# Reshaping a nanobody against a PepSY domain-containing protein

A tryptophan on a β-strand offers its broad indole ring to any approaching binder. It belongs to the target, a PepSY domain-containing protein from Halalkalibacter. All structures and effects described here come from computation, and none has been measured in the laboratory.

Target sequence: MSIGIWLQNKKGPQNITPETALKKVKKAMQPTHHISGSWIHMVPETVTRQSIDYHVYRGGISTATDTGTVQYEFLVATNSGTIIELKPL

Starting nanobody: QVQLQESGGGLVQPGGSLRLSCAASGSTVSGDPVGWYRQAPGKQREPVAISFVDSGASYAEPVKGRFTISRDNAQNKVYLQMNSLKPEDTAVYYCWLADPEGFLASWGQGTQVTVSS

Predicted complex (target, then binder):
């Protein structure tokens, strides 16, 4: 059963679901933003940042402010839900 | 499930206008965010416009004041009016909409817009 320990500790390249990834983005933003809407694209894509390729989900978060709405686009890693990029439109 | 068909692309001179349309089936555009992305050759997809029913529309900075997103709920279509077109607007334009309950979005097939003299 020692092989089982290796498999348990080694995270494969398997993607988390788009739903799980969106939840992680919202959780990261919730302490500092009032989220009023969100979406995430189901089909992952590859982007390159600083010569590193990331497999990402692309999506967005709508936030409410005192003066209106700010829309953000995000890229999150498909293997972890780590935010690679988050920028306002 | 959701099927999207973009149309209205083509070749246009700088300063011209095009109206893209996106027909949706299998879902409705009346309650979901809808939007447009574009992808130029050799570049990543980038956002163009997004519309939420209750929050109105937002636009990427390069297209503000020139592009307008709109919906026709009766025909279940989304439009992108593109005015004052520039060579840097050359791209494949994709509509998208999120499903009404899951916030999961899918891409359309895309329509080519080429702005060149």
């Amino acid at each position: 059963m020692s092989i089982g320990i290796w498999l348990q500790n080694k995270k494969g390249p398997q993607n988390i679901t788009p739903e799980t990834a969106l939840k992680k983005v919202k959780k990261a933003m919730q302490p500092t933003h009032h989220i009023s809407g969100s979406w995430i694209h189901m089909v992952p894509e590859t982007v390159t940042r600083q010569s590193i390729d990331y497999h990402v989900y692309r999506g967005g978060i709508s936030t409410a402010t005192d003066t209106g709405t700010v829309q953000y686009e995000f890229l999150v890693a498909t293997n972890s839900g780590t935010i690679i990029e988050l920028k306002p439109l | 499930q959701v099927q999207l068909q973009e149309s209205g692309g083509g070749l246009v001179q700088p300063g011209g206008s095009l109206r893209l349309s996106c027909a949706a089936s299998g879902s409705t555009v009346s309650g979901d965010p809808v939007g447009w992305y574009r992808q130029a050759p050799g570049k990543q997809r980038e956002p163009v416009a997004i519309s939420f029913v209750d929050s109105g529309a937002s636009y990427a900075e390069p297209v503000k004041g020139r592009f307008t997103i709109s919906r026709d709920n009766a025909q279940n279509k989304v439009y992108l009016q593109m005015n004052s077109l520039k060579p840097e607007d050359t791209a494949v334009y994709y509509c998208w909409l999120a499903d009404p309950e899951g916030f999961l979005a899918s891409w359309g097939q895309g329509t080519q817009v080429t702005v060149s003299s």

Numbering runs sequentially along each chain, without an antibody scheme. The tryptophan is target W39, initially surrounded by nanobody P33 in CDR1, I50 and F52 in CDR2, and W96 in CDR3. Each candidate changes the nanobody and is compared with the baseline, the best design so far.

## 1. P33→I + F103→Y

With P33→I + F103→Y, the modelled interaction gets weaker. P33 rests against target W39, while F103 in CDR3 only grazes target L22 and I40. The substitutions remove proline's backbone constraint and add a hydroxyl to the phenyl ring. The candidate cannot be placed reliably on the target, and either change could be responsible.

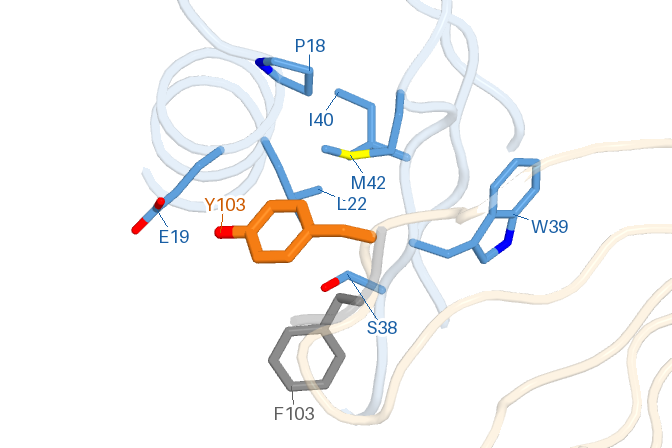
F103→Y near target L22 and I40, with the old side chain gray, the new one orange and target residues blue. Only one of the repeated predictions is pictured each time, with dashes for its possible hydrogen bonds; the text follows the consensus of the predictions, so the two can differ.

## 2. V29→I + L104→Y

V29→I + L104→Y also weakens the modelled interaction. V29 in CDR1 has no consistent target contact, whereas L104 in CDR3 lies against target I40. Tyrosine may be too bulky there, but the new arrangement is uncertain and the two effects cannot be separated.

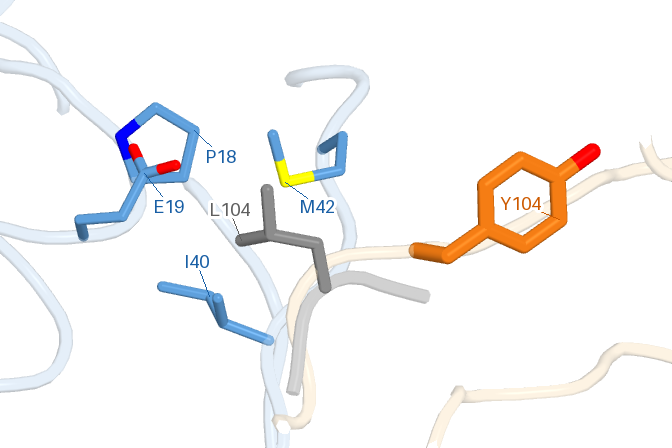
L104→Y beside target E19, I40 and M42.

## 3. F52→V + F103→E

Combining F52→V + F103→E gives a weaker modelled interaction. F52 covers target G37, W39, S62 and Q71, a span that valine probably cannot match. Glutamate at 103 would bring charge near the nonpolar target L22 and I40. Both explanations are tentative, since no dependable complex emerges.

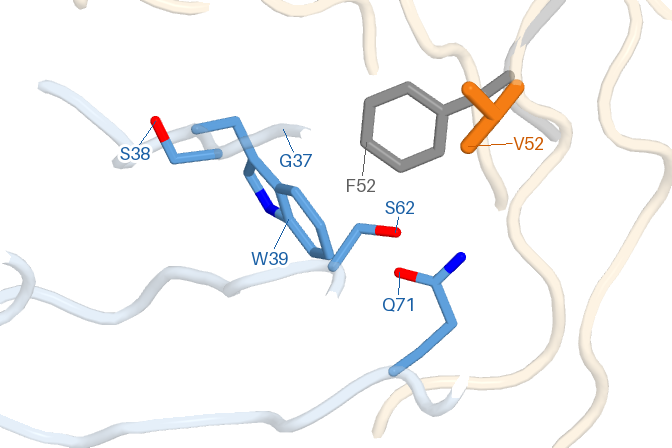
F52→V, laid onto the baseline pose, with target G37, W39, S62 and Q71.

## 4. A105→Q

A105→Q makes the modelled interaction much stronger. In CDR3, alanine only brushes target H41 and M42, while the longer glutamine settles against that methionine. Contacts also appear in CDR2: F52 meets target S38, S55 hydrogen-bonds to target S36, and S58 to target Q71. The added reach may help seat the whole nanobody. This candidate becomes the baseline.

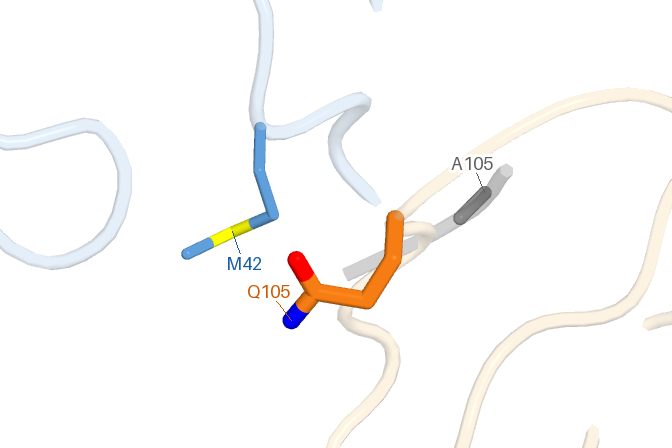
A105→Q beside target M42, with the old nanobody laid onto the new pose.

## 5. S58→T + L104→R

After S58→T + L104→R, the modelled interaction is much weaker. S58 hydrogen-bonds to target Q71. In the current baseline, L104 lies against target W39 and H41, and its backbone pairs with that of target I40 and M42. A branched threonine or a long, charged arginine could disturb these contacts, though the candidate's position is unresolved.

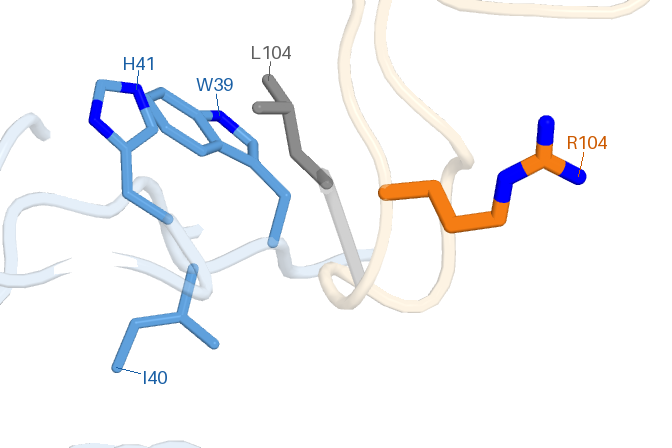
L104→R with target W39, I40 and H41.

## 6. Q105→L

Q105→L sharply weakens the modelled interaction. Glutamine sits against target M42, and leucine might seem a natural partner for methionine, yet it yields no reliable placement. With alanine also faring worse, glutamine's length or polar amide appears to matter more than hydrophobicity.

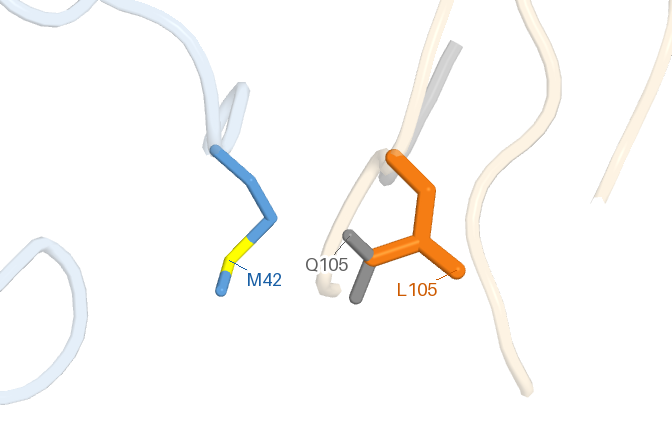
Q105→L next to target M42.

## 7. F103→W

With F103→W, the modelled interaction gets far weaker. The baseline's phenyl ring fits among target E19, on a helix, and target I40 and M42. The larger indole may overfill this space, although its own contacts cannot be established.

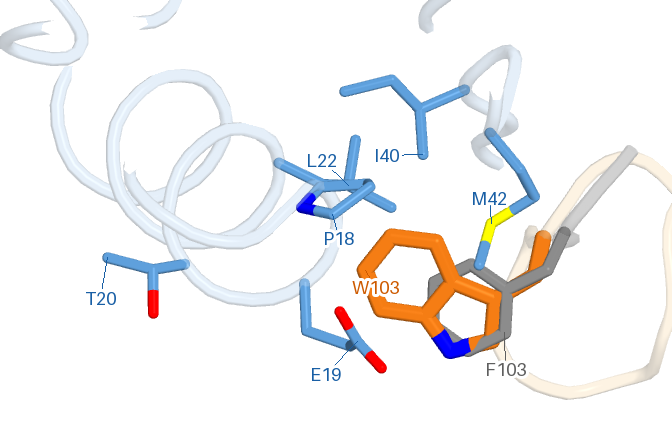
F103→W among target E19, L22, I40 and M42.

## 8. Y59→D + F103→D

Y59→D + F103→D leaves the modelled interaction much weaker. Y59 in CDR2 only skims target L89. Aspartate at 103 would give up the ring's contact with target I40 and M42 and put negative charge near target E19. That is a plausible cause, but the geometry is uncertain and position 59 may contribute.

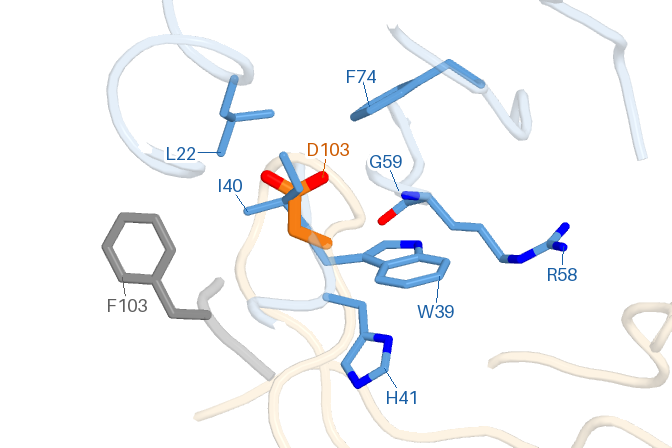
F103→D, laid onto the baseline pose, near target L22, W39, I40 and H41.

## 9. L104→D

L104→D greatly weakens the modelled interaction. Leucine lies against target W39 and H41 while its backbone bonds to the target's; aspartate gives no trustworthy arrangement. Burying a carboxylate there is probably costly. A preference for a nonpolar side chain also fits the tyrosine and arginine candidates.

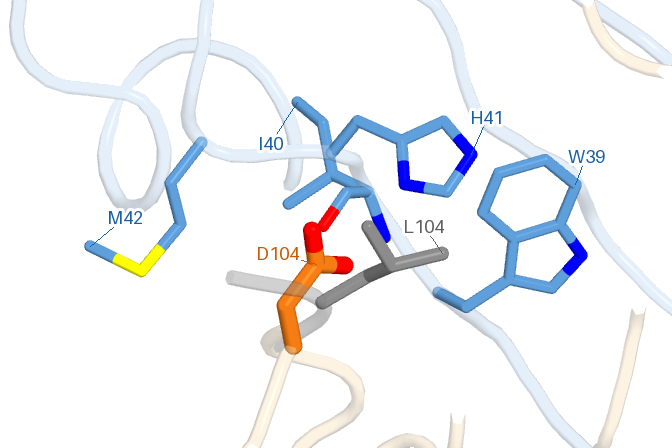
L104→D alongside target W39, I40, H41 and M42.

## 10. Y59→F

Y59→F leaves the modelled interaction essentially unchanged. Either ring makes only glancing contact with target L89, suggesting that the hydroxyl contributes little. The baseline keeps Y59.

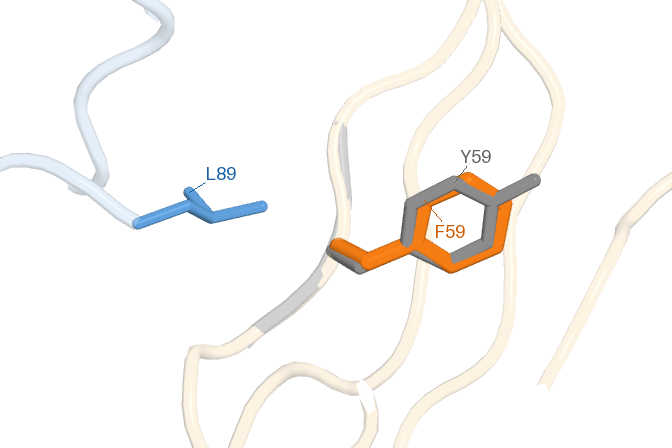
Y59→F near target L89.

## 11. G102→P

With G102→P, the modelled interaction becomes much weaker. G102 in CDR3 forms a backbone hydrogen bond with the backbone of target I40. Proline lacks an amide hydrogen and restricts the chain's shape, so it may prevent this pairing. No reliable complex is available to confirm that.

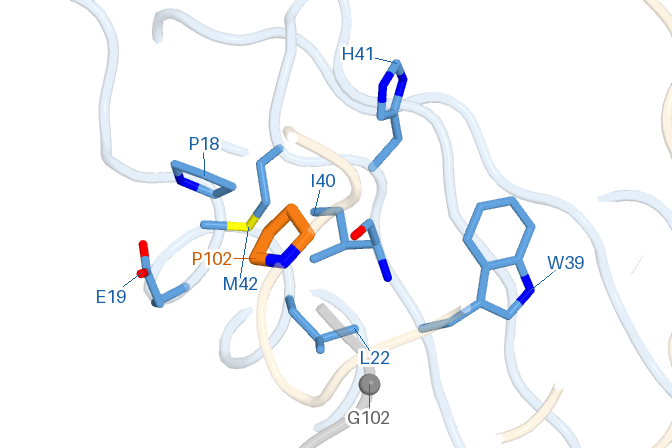
G102→P, laid onto the baseline pose, near target W39, I40 and H41.

## 12. W96→I

W96→I makes the modelled interaction far weaker. The nanobody's tryptophan leans on target W39, and with isoleucine the complex is no longer well defined. In this baseline, the smaller side chain may give too little support.

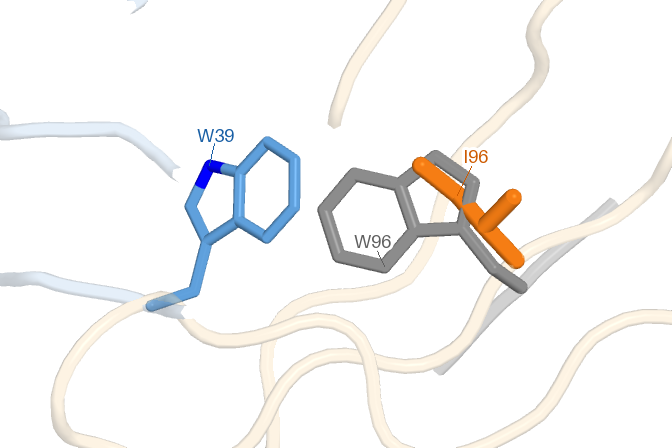
W96→I, laid onto the baseline pose, facing target W39.

## 13. S55→G

S55→G produces a much weaker modelled interaction. Serine hydrogen-bonds to target S36 and, through its backbone, to target T69. Glycine removes the hydroxyl and may loosen CDR2, which could explain why the candidate finds no settled position.

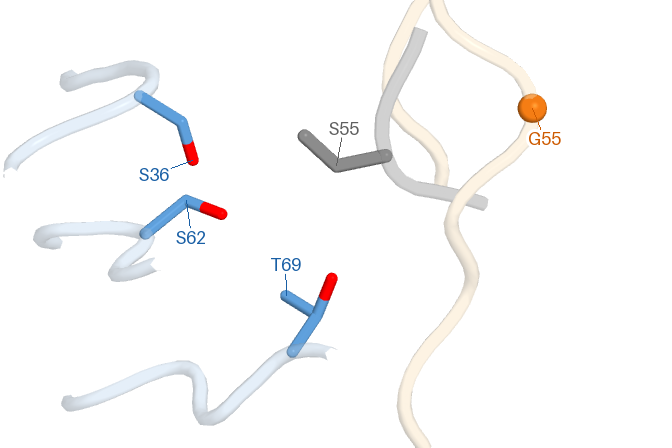
S55→G, laid onto the baseline pose, with target S36, S62 and T69.

## 14. I50→L + Y59→F

Under I50→L + Y59→F, the modelled interaction stays about level. Leucine retains isoleucine's contacts with target W39 and Q71 but loses target L89, which F59 grazes just as Y59 does. Position 50 seems to tolerate this change of shape. Neither substitution is carried forward.

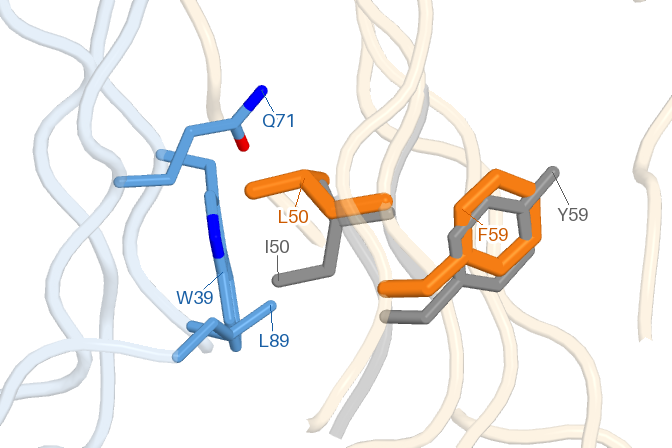
I50→L + Y59→F with target W39, Q71 and L89.

## 15. P33→L

P33→L weakens the modelled interaction severely. Proline's compact ring rests on target W39, whereas the leucine candidate cannot be positioned with confidence. Together with the isoleucine in candidate 1, this suggests that a larger hydrophobic side chain cannot replace proline's shape or rigidity.

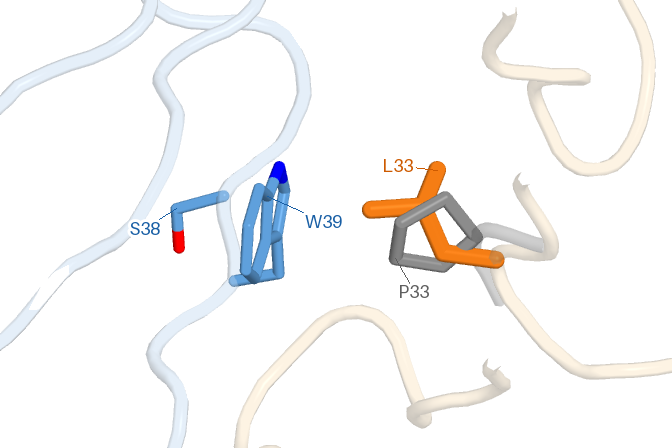
P33→L, laid onto the baseline pose, beside target S38 and W39.

## 16. Y59→R + W96→I

With Y59→R + W96→I, the modelled interaction gets stronger, and both substitutions enter the baseline. I96 maintains contact with target W39, and R59, like tyrosine, only skims target L89. The backbone of nanobody I50 gains a hydrogen bond to target Q71, while nanobody S55 switches its bond from target S36 to S62.

Since W96→I alone is strongly unfavorable, R59 makes the difference when I96 is present. Its own contacts do not explain why, and it is untested alongside W96. A substitution's effect can depend on what accompanies it.

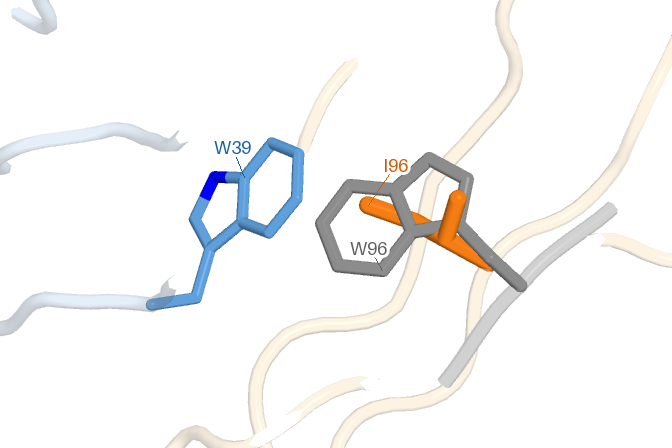
W96→I against target W39.

## The resulting design

The best design is candidate 16, carrying Y59→R + W96→I + A105→Q. Its modelled interaction is much stronger than the starting nanobody's, and its interface is predicted with confidence.

Final sequence: QVQLQESGGGLVQPGGSLRLSCAASGSTVSGDPVGWYRQAPGKQREPVAISFVDSGASRAEPVKGRFTISRDNAQNKVYLQMNSLKPEDTAVYYCILADPEGFLQSWGQGTQVTVSS

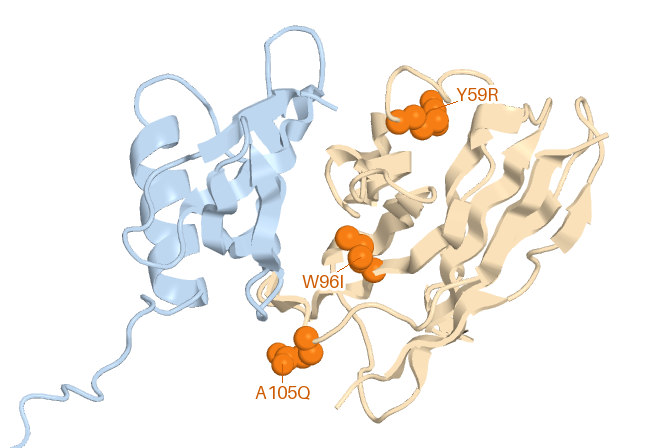
The whole final complex, with the target pale blue, the nanobody pale orange and side chains that differ from the start as orange spheres.

## What this target wants from a binder

The predictions favor nonpolar cover for target W39, supplied by nanobody P33, Y37, I96 and L104. Isoleucine at 96 is favored only together with R59.

In CDR3, they favor backbone pairing of G102 with target I40, and of L104 with target I40 and M42. The preferred residues are glycine at 102, phenylalanine at 103, leucine at 104 and glutamine at 105, the clearest single gain.

In CDR2, they favor an aliphatic residue at 50, the ring of F52 over target G37 and S38, and serines at 55 and 58 bonding to target S62 and Q71. The framework adds hydrogen bonds from Y37 to target E73, Q44 to target T48 and R49, and W107 to target H41, though no candidate tests these.

The predictions argue against charge or larger rings at 103 and 104, proline at 102, leucine at 33 or 105, and glycine at 55. Where the evidence comes only from paired substitutions, as at 52 and 58 or for tyrosine and arginine at 104, the preference is less certain.